The target was a bacterial ParB/Sulfiredoxin domain-containing protein.

Target sequence: MPVIDLAWHLDLPFWANGGKPFKVRPSAVAADRSRYPAQWERTMAADLRFALHARTRSTGQVVILDGIHRLLKASILGWPTVNVRLLTEADLDDIAIAAPR

Starting minibinder sequence: ERWRRLIENRVREFEKIYPGVTASSSVRELDDNGRVEITVSLEFPKGGETLLISSRFRTTKADAVFSFDDRLAFLRNVYRMIQER

Backbone model:
């Protein structure tokens, strides 16, 4: 799947900062690796052999559920594509179960 | 231990961001060498039911907070996808 079609995820605040979740954009890590050394190290350690997990919205847009470090690494390295596994409705149903009463 | 406290704080911060969601975590120590198994869970109402999504993963005490943040982000993404159904 083309990295350019997924790159909008890199401008979303997926990563924690100072104990608070969802504060740091992956693009900010790429722009200033000395400010985010742990996120940079994790990104460079990511294994691009493993597919990102994503789901397609009804609009046709592909949304990443898992693999933002791999996406950022692929972007930094200039890869044109990444491997993506699309989760089905059945896959979501296997993840989301009725809570015990 | 400090890493357990940091994880508990992430759970509470998550609930502030998503007040309709009950977040929880549990930890099982696997050995004396710092290996642990962590489960993070979200419970939320949908369509007259209460749904549960969970991620169970193994890590070290040194990496536990980072791995927790990563798995929590995954569950948040799944939660948002389910809410869009």
């Amino acid at each position: 799947m083309p990295v350019i079609d997924l790159a909008w995820h890199l401008d979303l605040p997926f990563w924690a900062n100072g104990g608070k979740p969802f504060k740091v954009r992956p693009s900010a890590v790429a722009a200033d690796r000395s400010r985010y050394p742990a996120q940079w190290e994790r990104t460079m350690a990511a294994d691009l052999r493993f597919a990102l997990h994503a789901r397609t919205r009804s609009t046709g847009q592909v949304v990443i559920l898992d693999g933002i470090h791999r996406l950022l690494k692929a972007s930094i390295l200039g890869w044109p594509t990444v491997n993506v596994r699309l989760l089905t409705e059945a896959d979501l149903d296997d993840i989301a179960i009725a809570a015990p009463r | 231990e400090r890493w357990r406290r940091l994880i508990e704080n992430r759970v509470r911060e998550f609930e502030k961001i998503y007040p309709g969601v009950t977040a929880s975590s549990s930890v099982r120590e696997l050995d004396d060498n710092g290996r642990v198994e962590i489960t993070v869970s979200l419970e939320f109402p949908k369509g007259g039911e209460t749904l549960l999504i969970s991620s169970r993963f193994r890590t070290t005490k040194a990496d536990a907070v980072f791995s927790f943040d990563d798995r929590l982000a995954f569950l948040r993404n799944v939660y948002r996808m389910i809410q869009e159904r």

All structures and changes in binding were predicted computationally, and none was confirmed by measurement.

Round 1 applied Met81Tyr to the starting design, the initial running best. Met81, in binder helix 2, lay against target Arg55, Val63 and Leu65. The swap weakened predicted binding. The tyrosine hydrogen-bonded to target Arg55 and the Thr56 backbone and reached Leu92, but left Val63 and Leu65, suggesting that the rigid ring did not fit the methionine's space.

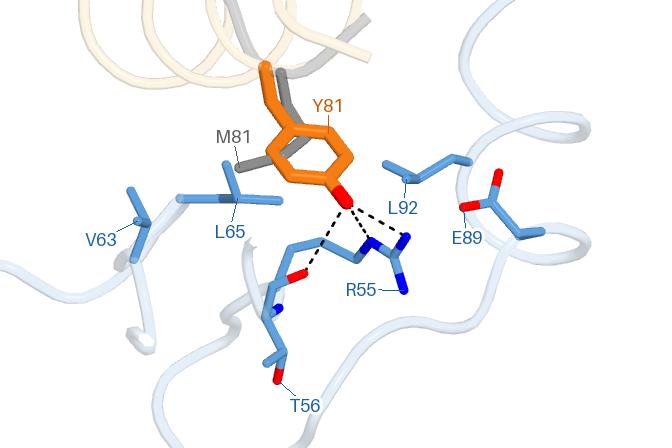
Binder Met81Tyr near target Arg55, Val63, Leu65 and Leu92, with the old side chain gray, the new one orange and target residues blue. Each close-up shows one of several predicted models, with close polar atoms joined by dashes; only those that persist from model to model count as bonds in the text.

Round 2 combined Glu13Ala and Glu84Pro. Binder Glu13, in helix 1, touched target Pro21, while Glu84, in helix 2, formed a salt bridge with target Arg57. The predicted effect, judged against the running best, was a large reduction in binding. Ala13 still touched that proline, but Pro84 made no stable contact, and binder Arg85 lost its salt bridges to target Glu89 and Asp93. Proline may have distorted the helix end, although neither swap was tested alone.

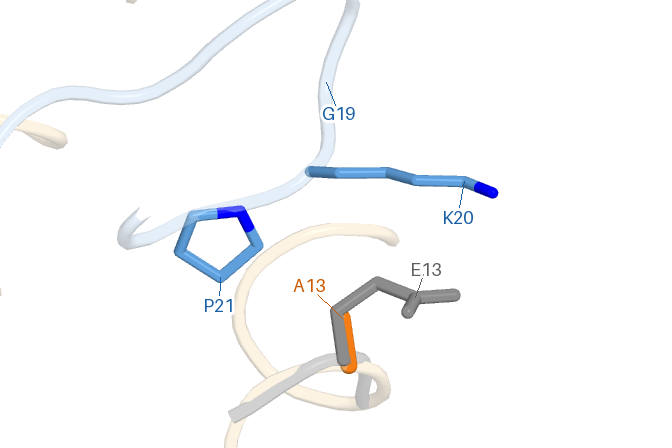
Binder Glu13Ala beside target Gly19, Lys20 and Pro21.

Round 3 paired Leu51Arg in binder strand 3 with Ser67Glu in helix 2. Leu51 only grazed target Ile97, Ala98 and Ala99, and Ser67 only grazed target Arg42. The model estimated that the pair greatly diminished binding. Arg51 remained peripheral and Glu67 gained a salt bridge to target Arg42, so the new contacts did not explain the loss.

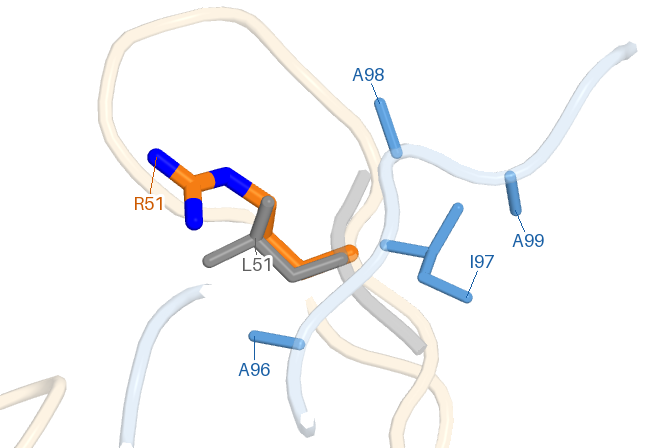
Binder Leu51Arg alongside target Ala96, Ile97, Ala98 and Ala99.

Round 4 introduced Arg76Phe in binder helix 2, where the arginine rested on target Phe22. The predicted verdict was strongly unfavorable. The complex could not be modelled with confidence, so the cause stayed uncertain, but an aromatic neighbor was apparently not reason enough to install a ring.

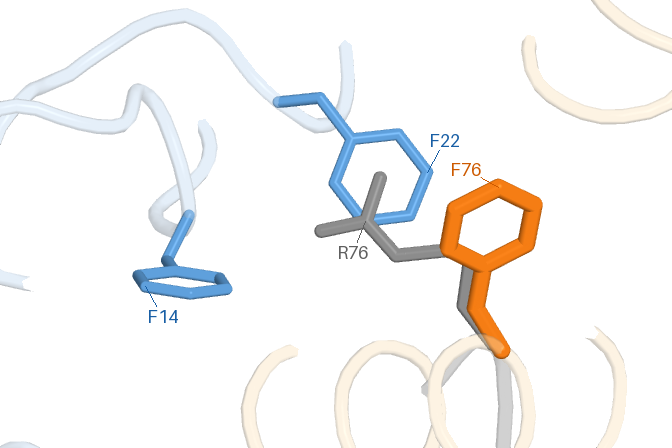
Binder Arg76Phe near target Phe14 and Phe22.

Round 5 combined Glu43Gly and Arg76His. Glu43, in binder strand 2, touched target Ala99, and Arg76 lay on target Phe22. So edited, the binder was expected to bind much less strongly. His76 retained that contact, but Gly43 had no steady partner, and binder Leu52 also lost target Ala99. Glycine may have loosened the sheet, or histidine may have been a poor substitute for the long, charged arginine.

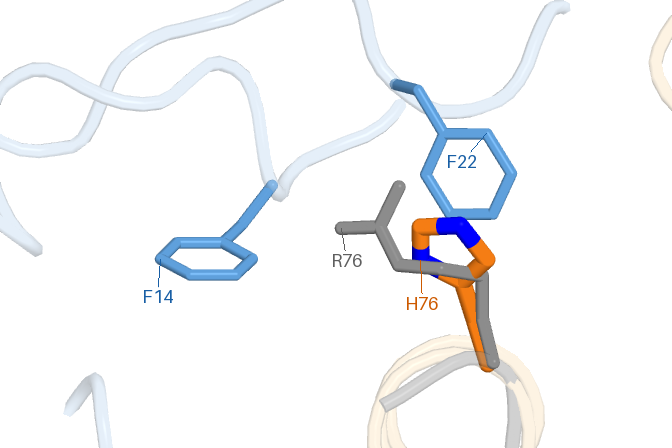
Binder Arg76His near target Phe14 and Phe22.

Round 6 tested Phe66Asp in binder helix 2, whose ring packed against target Ala38, Gln39, Arg42 and His69. Following the swap, modelled binding was far weaker. The aspartate contacted only target Arg42, which exchanged its salt bridge with binder Asp63 for one with binder Asp70. A short, charged side chain probably could not replace the ring's broad packing surface.

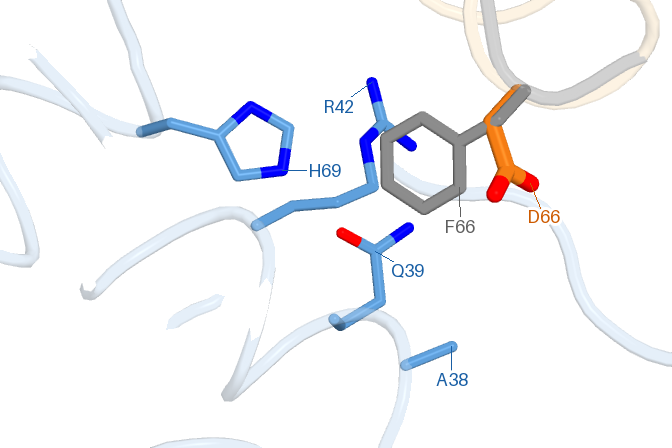
Binder Phe66Asp among target Ala38, Gln39, Arg42 and His69.

Round 7 introduced Asn77Tyr in binder helix 2. The asparagine packed against target Leu65 and hydrogen-bonded to its backbone. The swap greatly weakened predicted binding. No reliable bound structure emerged, although a bulky ring would plausibly struggle where a compact amide had reached the target's main chain.

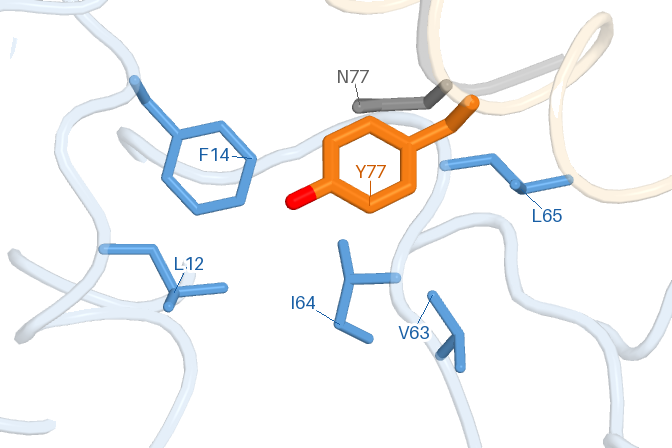
Binder Asn77Tyr near target Phe14, Val63, Ile64 and Leu65.

Round 8 paired Ser54Tyr and Phe74Leu. Ser54, in binder strand 3, had no consistent target contact, whereas Phe74, in helix 2, covered target Leu65 and Asp66. The computed effect on binding was a large reduction. Tyr54 merely brushed target Ile97, and Leu74 kept target Asp66 but lost Leu65. Reduced hydrophobic packing may have contributed, though the tyrosine could also have been responsible.

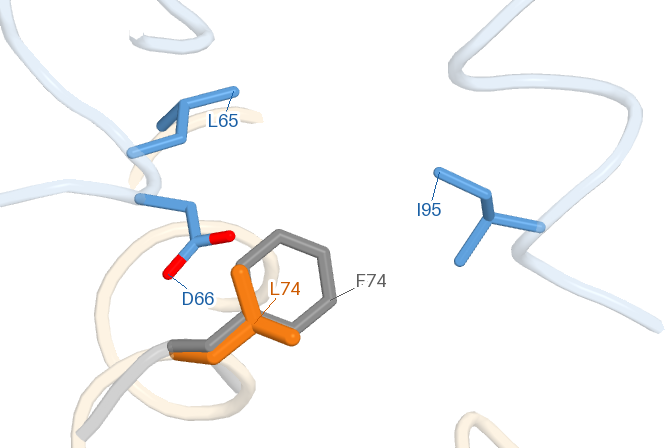
Binder Phe74Leu beside target Leu65, Asp66 and Ile95.

Round 9 reversed a charge with Asp70Lys in binder helix 2, where the aspartate sat close to the similarly charged target Asp66. The model estimated that binding diminished sharply. The lysine found no stable partner, binder Arg71 lost its salt bridge to target Asp66, and binder Phe66 lost target Ala38 and Gln39. Placing a positive charge next to binder Arg71 may have disrupted more than the removal of an apparent repulsion could repay.

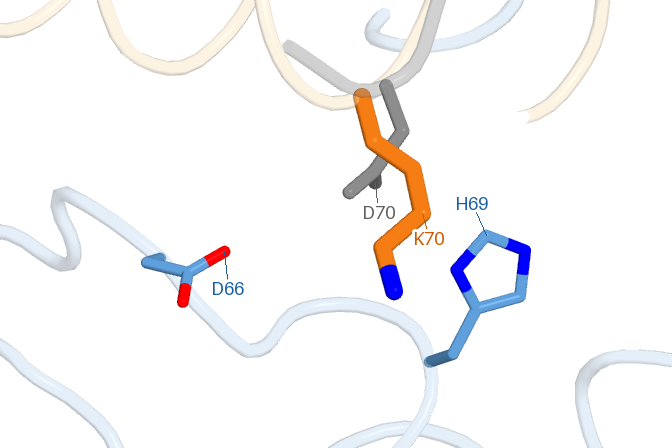
Binder Asp70Lys near target Asp66 and His69.

Round 10 combined Glu13Tyr and Leu52Phe. Binder Glu13 touched target Pro21, while Leu52, in strand 3, shared a backbone hydrogen bond with target Ile97 and packed against Ile97 and Ala99. The predicted verdict was markedly unfavorable. Tyr13 added packing on target Lys20 and a hydrogen bond to Lys23, but Phe52 retained only the backbone bond. Lost packing along the strand was a plausible cause, although the swaps were not separated.

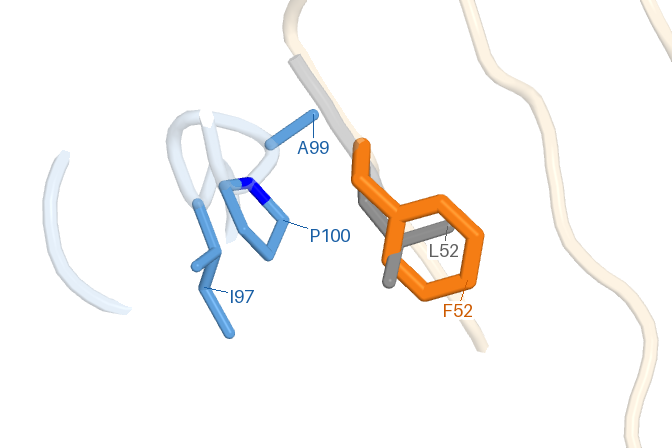
Binder Leu52Phe beside target Ile97, Ala99 and Pro100.

Round 11 tested Leu51Val, at the binder strand position that skimmed target Ile97 through Ala99. With this swap, the binder was expected to bind less strongly. Valine made only glancing contact with target Ala96 and Ile97, and the adjacent binder Leu52 lost target Ala99. Leu51 may have helped position its neighbor despite making little contact itself.

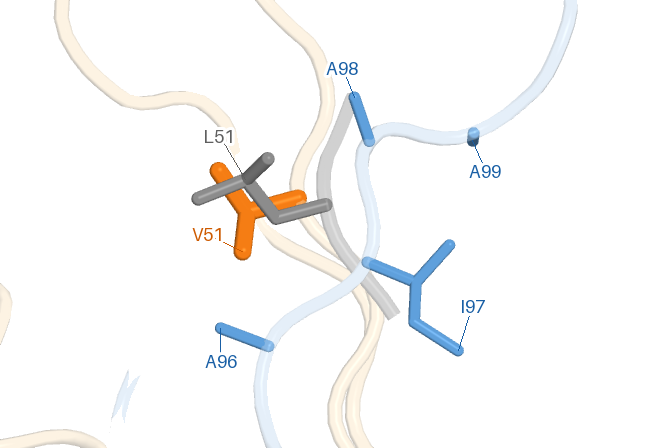
Binder Leu51Val alongside target Ala96, Ile97, Ala98 and Ala99.

Round 12 enlarged the binder ring that covered target Leu65 and Asp66, through Phe74Trp. Afterward, modelled binding was much weaker. Tryptophan kept target Asp66 and reached Ile95 but left Leu65, and the salt bridge from binder Arg71 to target Asp66 disappeared. Both smaller and larger replacements had now lost target Leu65, suggesting a site closely matched to phenylalanine.

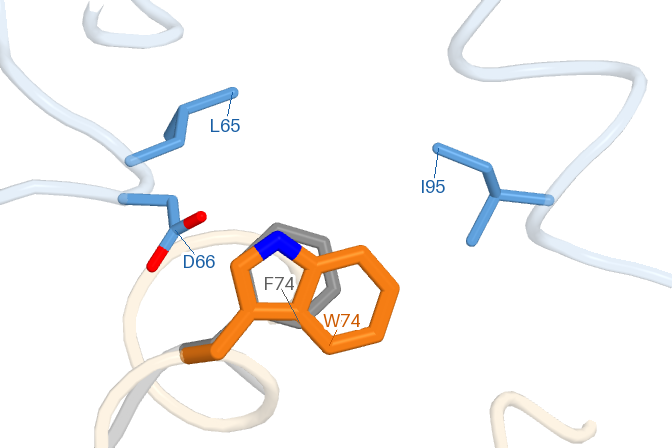
Binder Phe74Trp beside target Leu65, Asp66 and Ile95.

Round 13 shortened the binder side chain resting on target Pro21, through Glu13Asp. The swap weakened predicted binding. Aspartate kept that contact and gained a salt bridge to target Lys20, while binder Ile17 lost target Pro21. The contacts offered no clear explanation, though aspartate generally suits helices less well than glutamate.

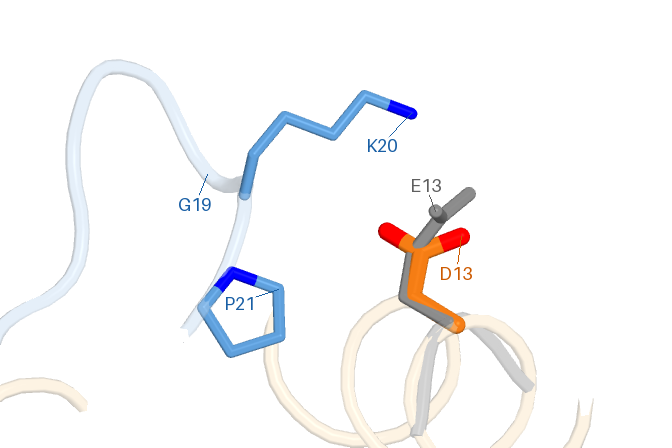
Binder Glu13Asp beside target Gly19, Lys20 and Pro21.

Round 14 applied Met81Ala to the binder residue lying against target Arg55, Val63 and Leu65. The predicted effect on binding was an improvement, and this design became the running best. Alanine touched only target Arg55, which gained a salt bridge with binder Glu84. Taken with the tyrosine result, this suggested that a small, helix-favoring residue left room for the charges to pair.

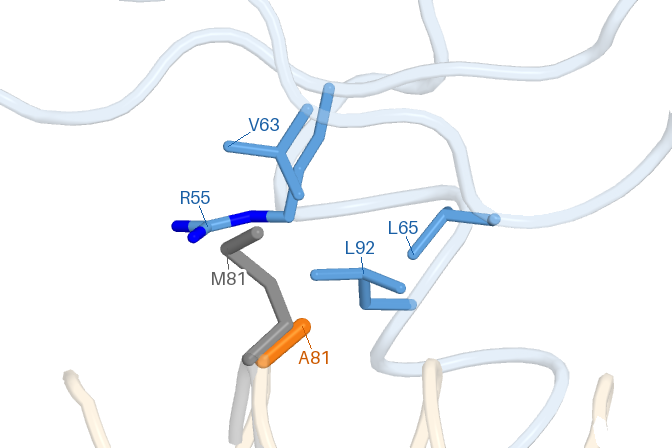
Binder Met81Ala near target Arg55, Val63, Leu65 and Leu92.

Round 15 added Phe66Thr to the Ala81 design, replacing the binder ring seated against the target helix bearing Ala38, Gln39 and Arg42. The model estimated that binding diminished, and the swap was dropped. Threonine touched only target Arg42, binder Asp63 lost its salt bridge to that residue, and binder Asp69 left target Ala16. As with aspartate, the side chain was probably too small to cover the patch.

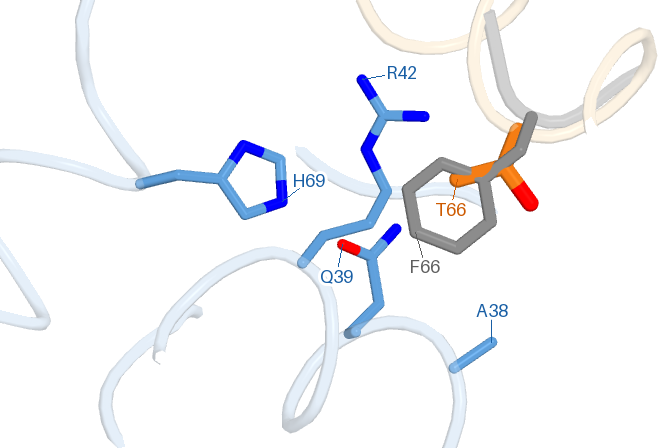
Binder Phe66Thr among target Ala38, Gln39, Arg42 and His69.

Round 16 added Arg10Leu and Arg85Gln to the Ala81 design. Arg10, in binder helix 1, touched target Gly19. The binder's terminal Arg85 formed salt bridges with target Glu89 and Asp93, also packing against Glu89 and hydrogen-bonding to its backbone. The predicted verdict was favorable, and both swaps were kept. Leu10 spread across target Gly19, Lys20 and Pro21, while Gln85 stayed against Glu89 and hydrogen-bonded to Asp93. Binder Asn9, Glu13 and Asp69 also gained contacts with target Gly19, Lys20 and Trp15, respectively. Closer packing on this loop may have outweighed the lost salt bridges, but neither swap could be credited alone.

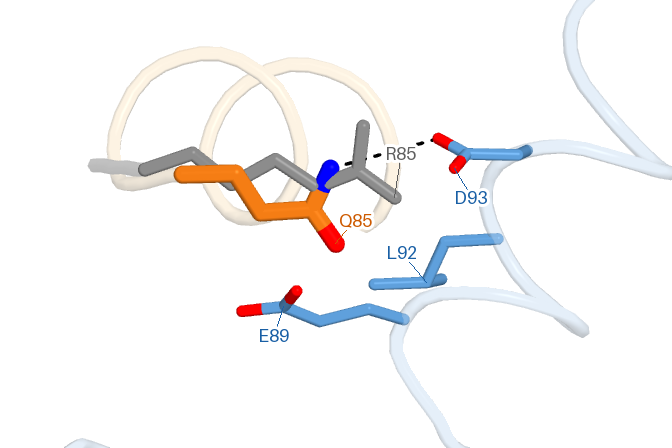
Binder Arg85Gln near target Glu89, Leu92 and Asp93.

The best design overall carried Arg10Leu, Met81Ala and Arg85Gln. It was predicted to bind far better than the starting design, with a confidently modelled interface.

Final sequence: ERWRRLIENLVREFEKIYPGVTASSSVRELDDNGRVEITVSLEFPKGGETLLISSRFRTTKADAVFSFDDRLAFLRNVYRAIQEQ

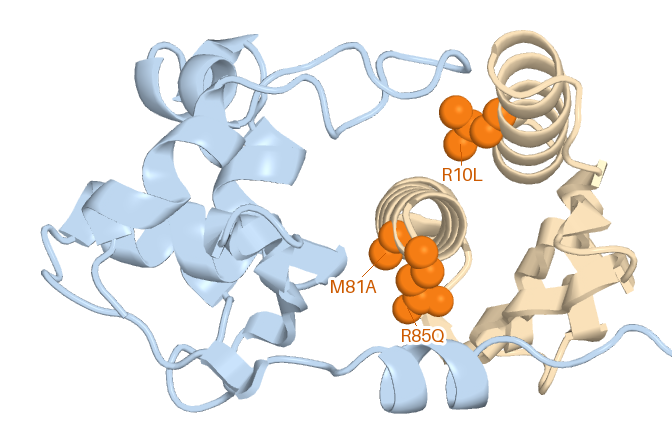
The final complex, with the target pale blue, the binder pale orange and the side chains that differ from the start as orange spheres.

The predictions favored an interface anchored by binder helix 2. It needed phenylalanine at 66 against target Ala38, Gln39 and Arg42, phenylalanine at 74 over target Leu65, a compact asparagine at 77 reaching the backbone of that leucine, and arginine at 76 on target Phe22. Binder Asp63 and Arg71 supplied salt bridges to target Arg42 and Asp66, and Asp70 was better kept than reversed. A small residue at 81 was preferred, with binder Glu84 pairing with target Arg55 and Arg57.

On the flanks, the predictions favored keeping binder Leu51 and Leu52, in the strand whose backbone paired with target Ile97 and Ala99, and binder Glu13 against target Pro21. A hydrophobic leucine at 10 and a neutral, polar glutamine at 85 were favored as a pair. Changes to avoid were shrinking binder Phe66, resizing Phe74, placing rings at 76, 77 or 81, and probably putting proline in the helix or glycine in the sheet. An extra salt bridge or hydrogen bond did not by itself signal stronger predicted binding, especially when existing packing was lost.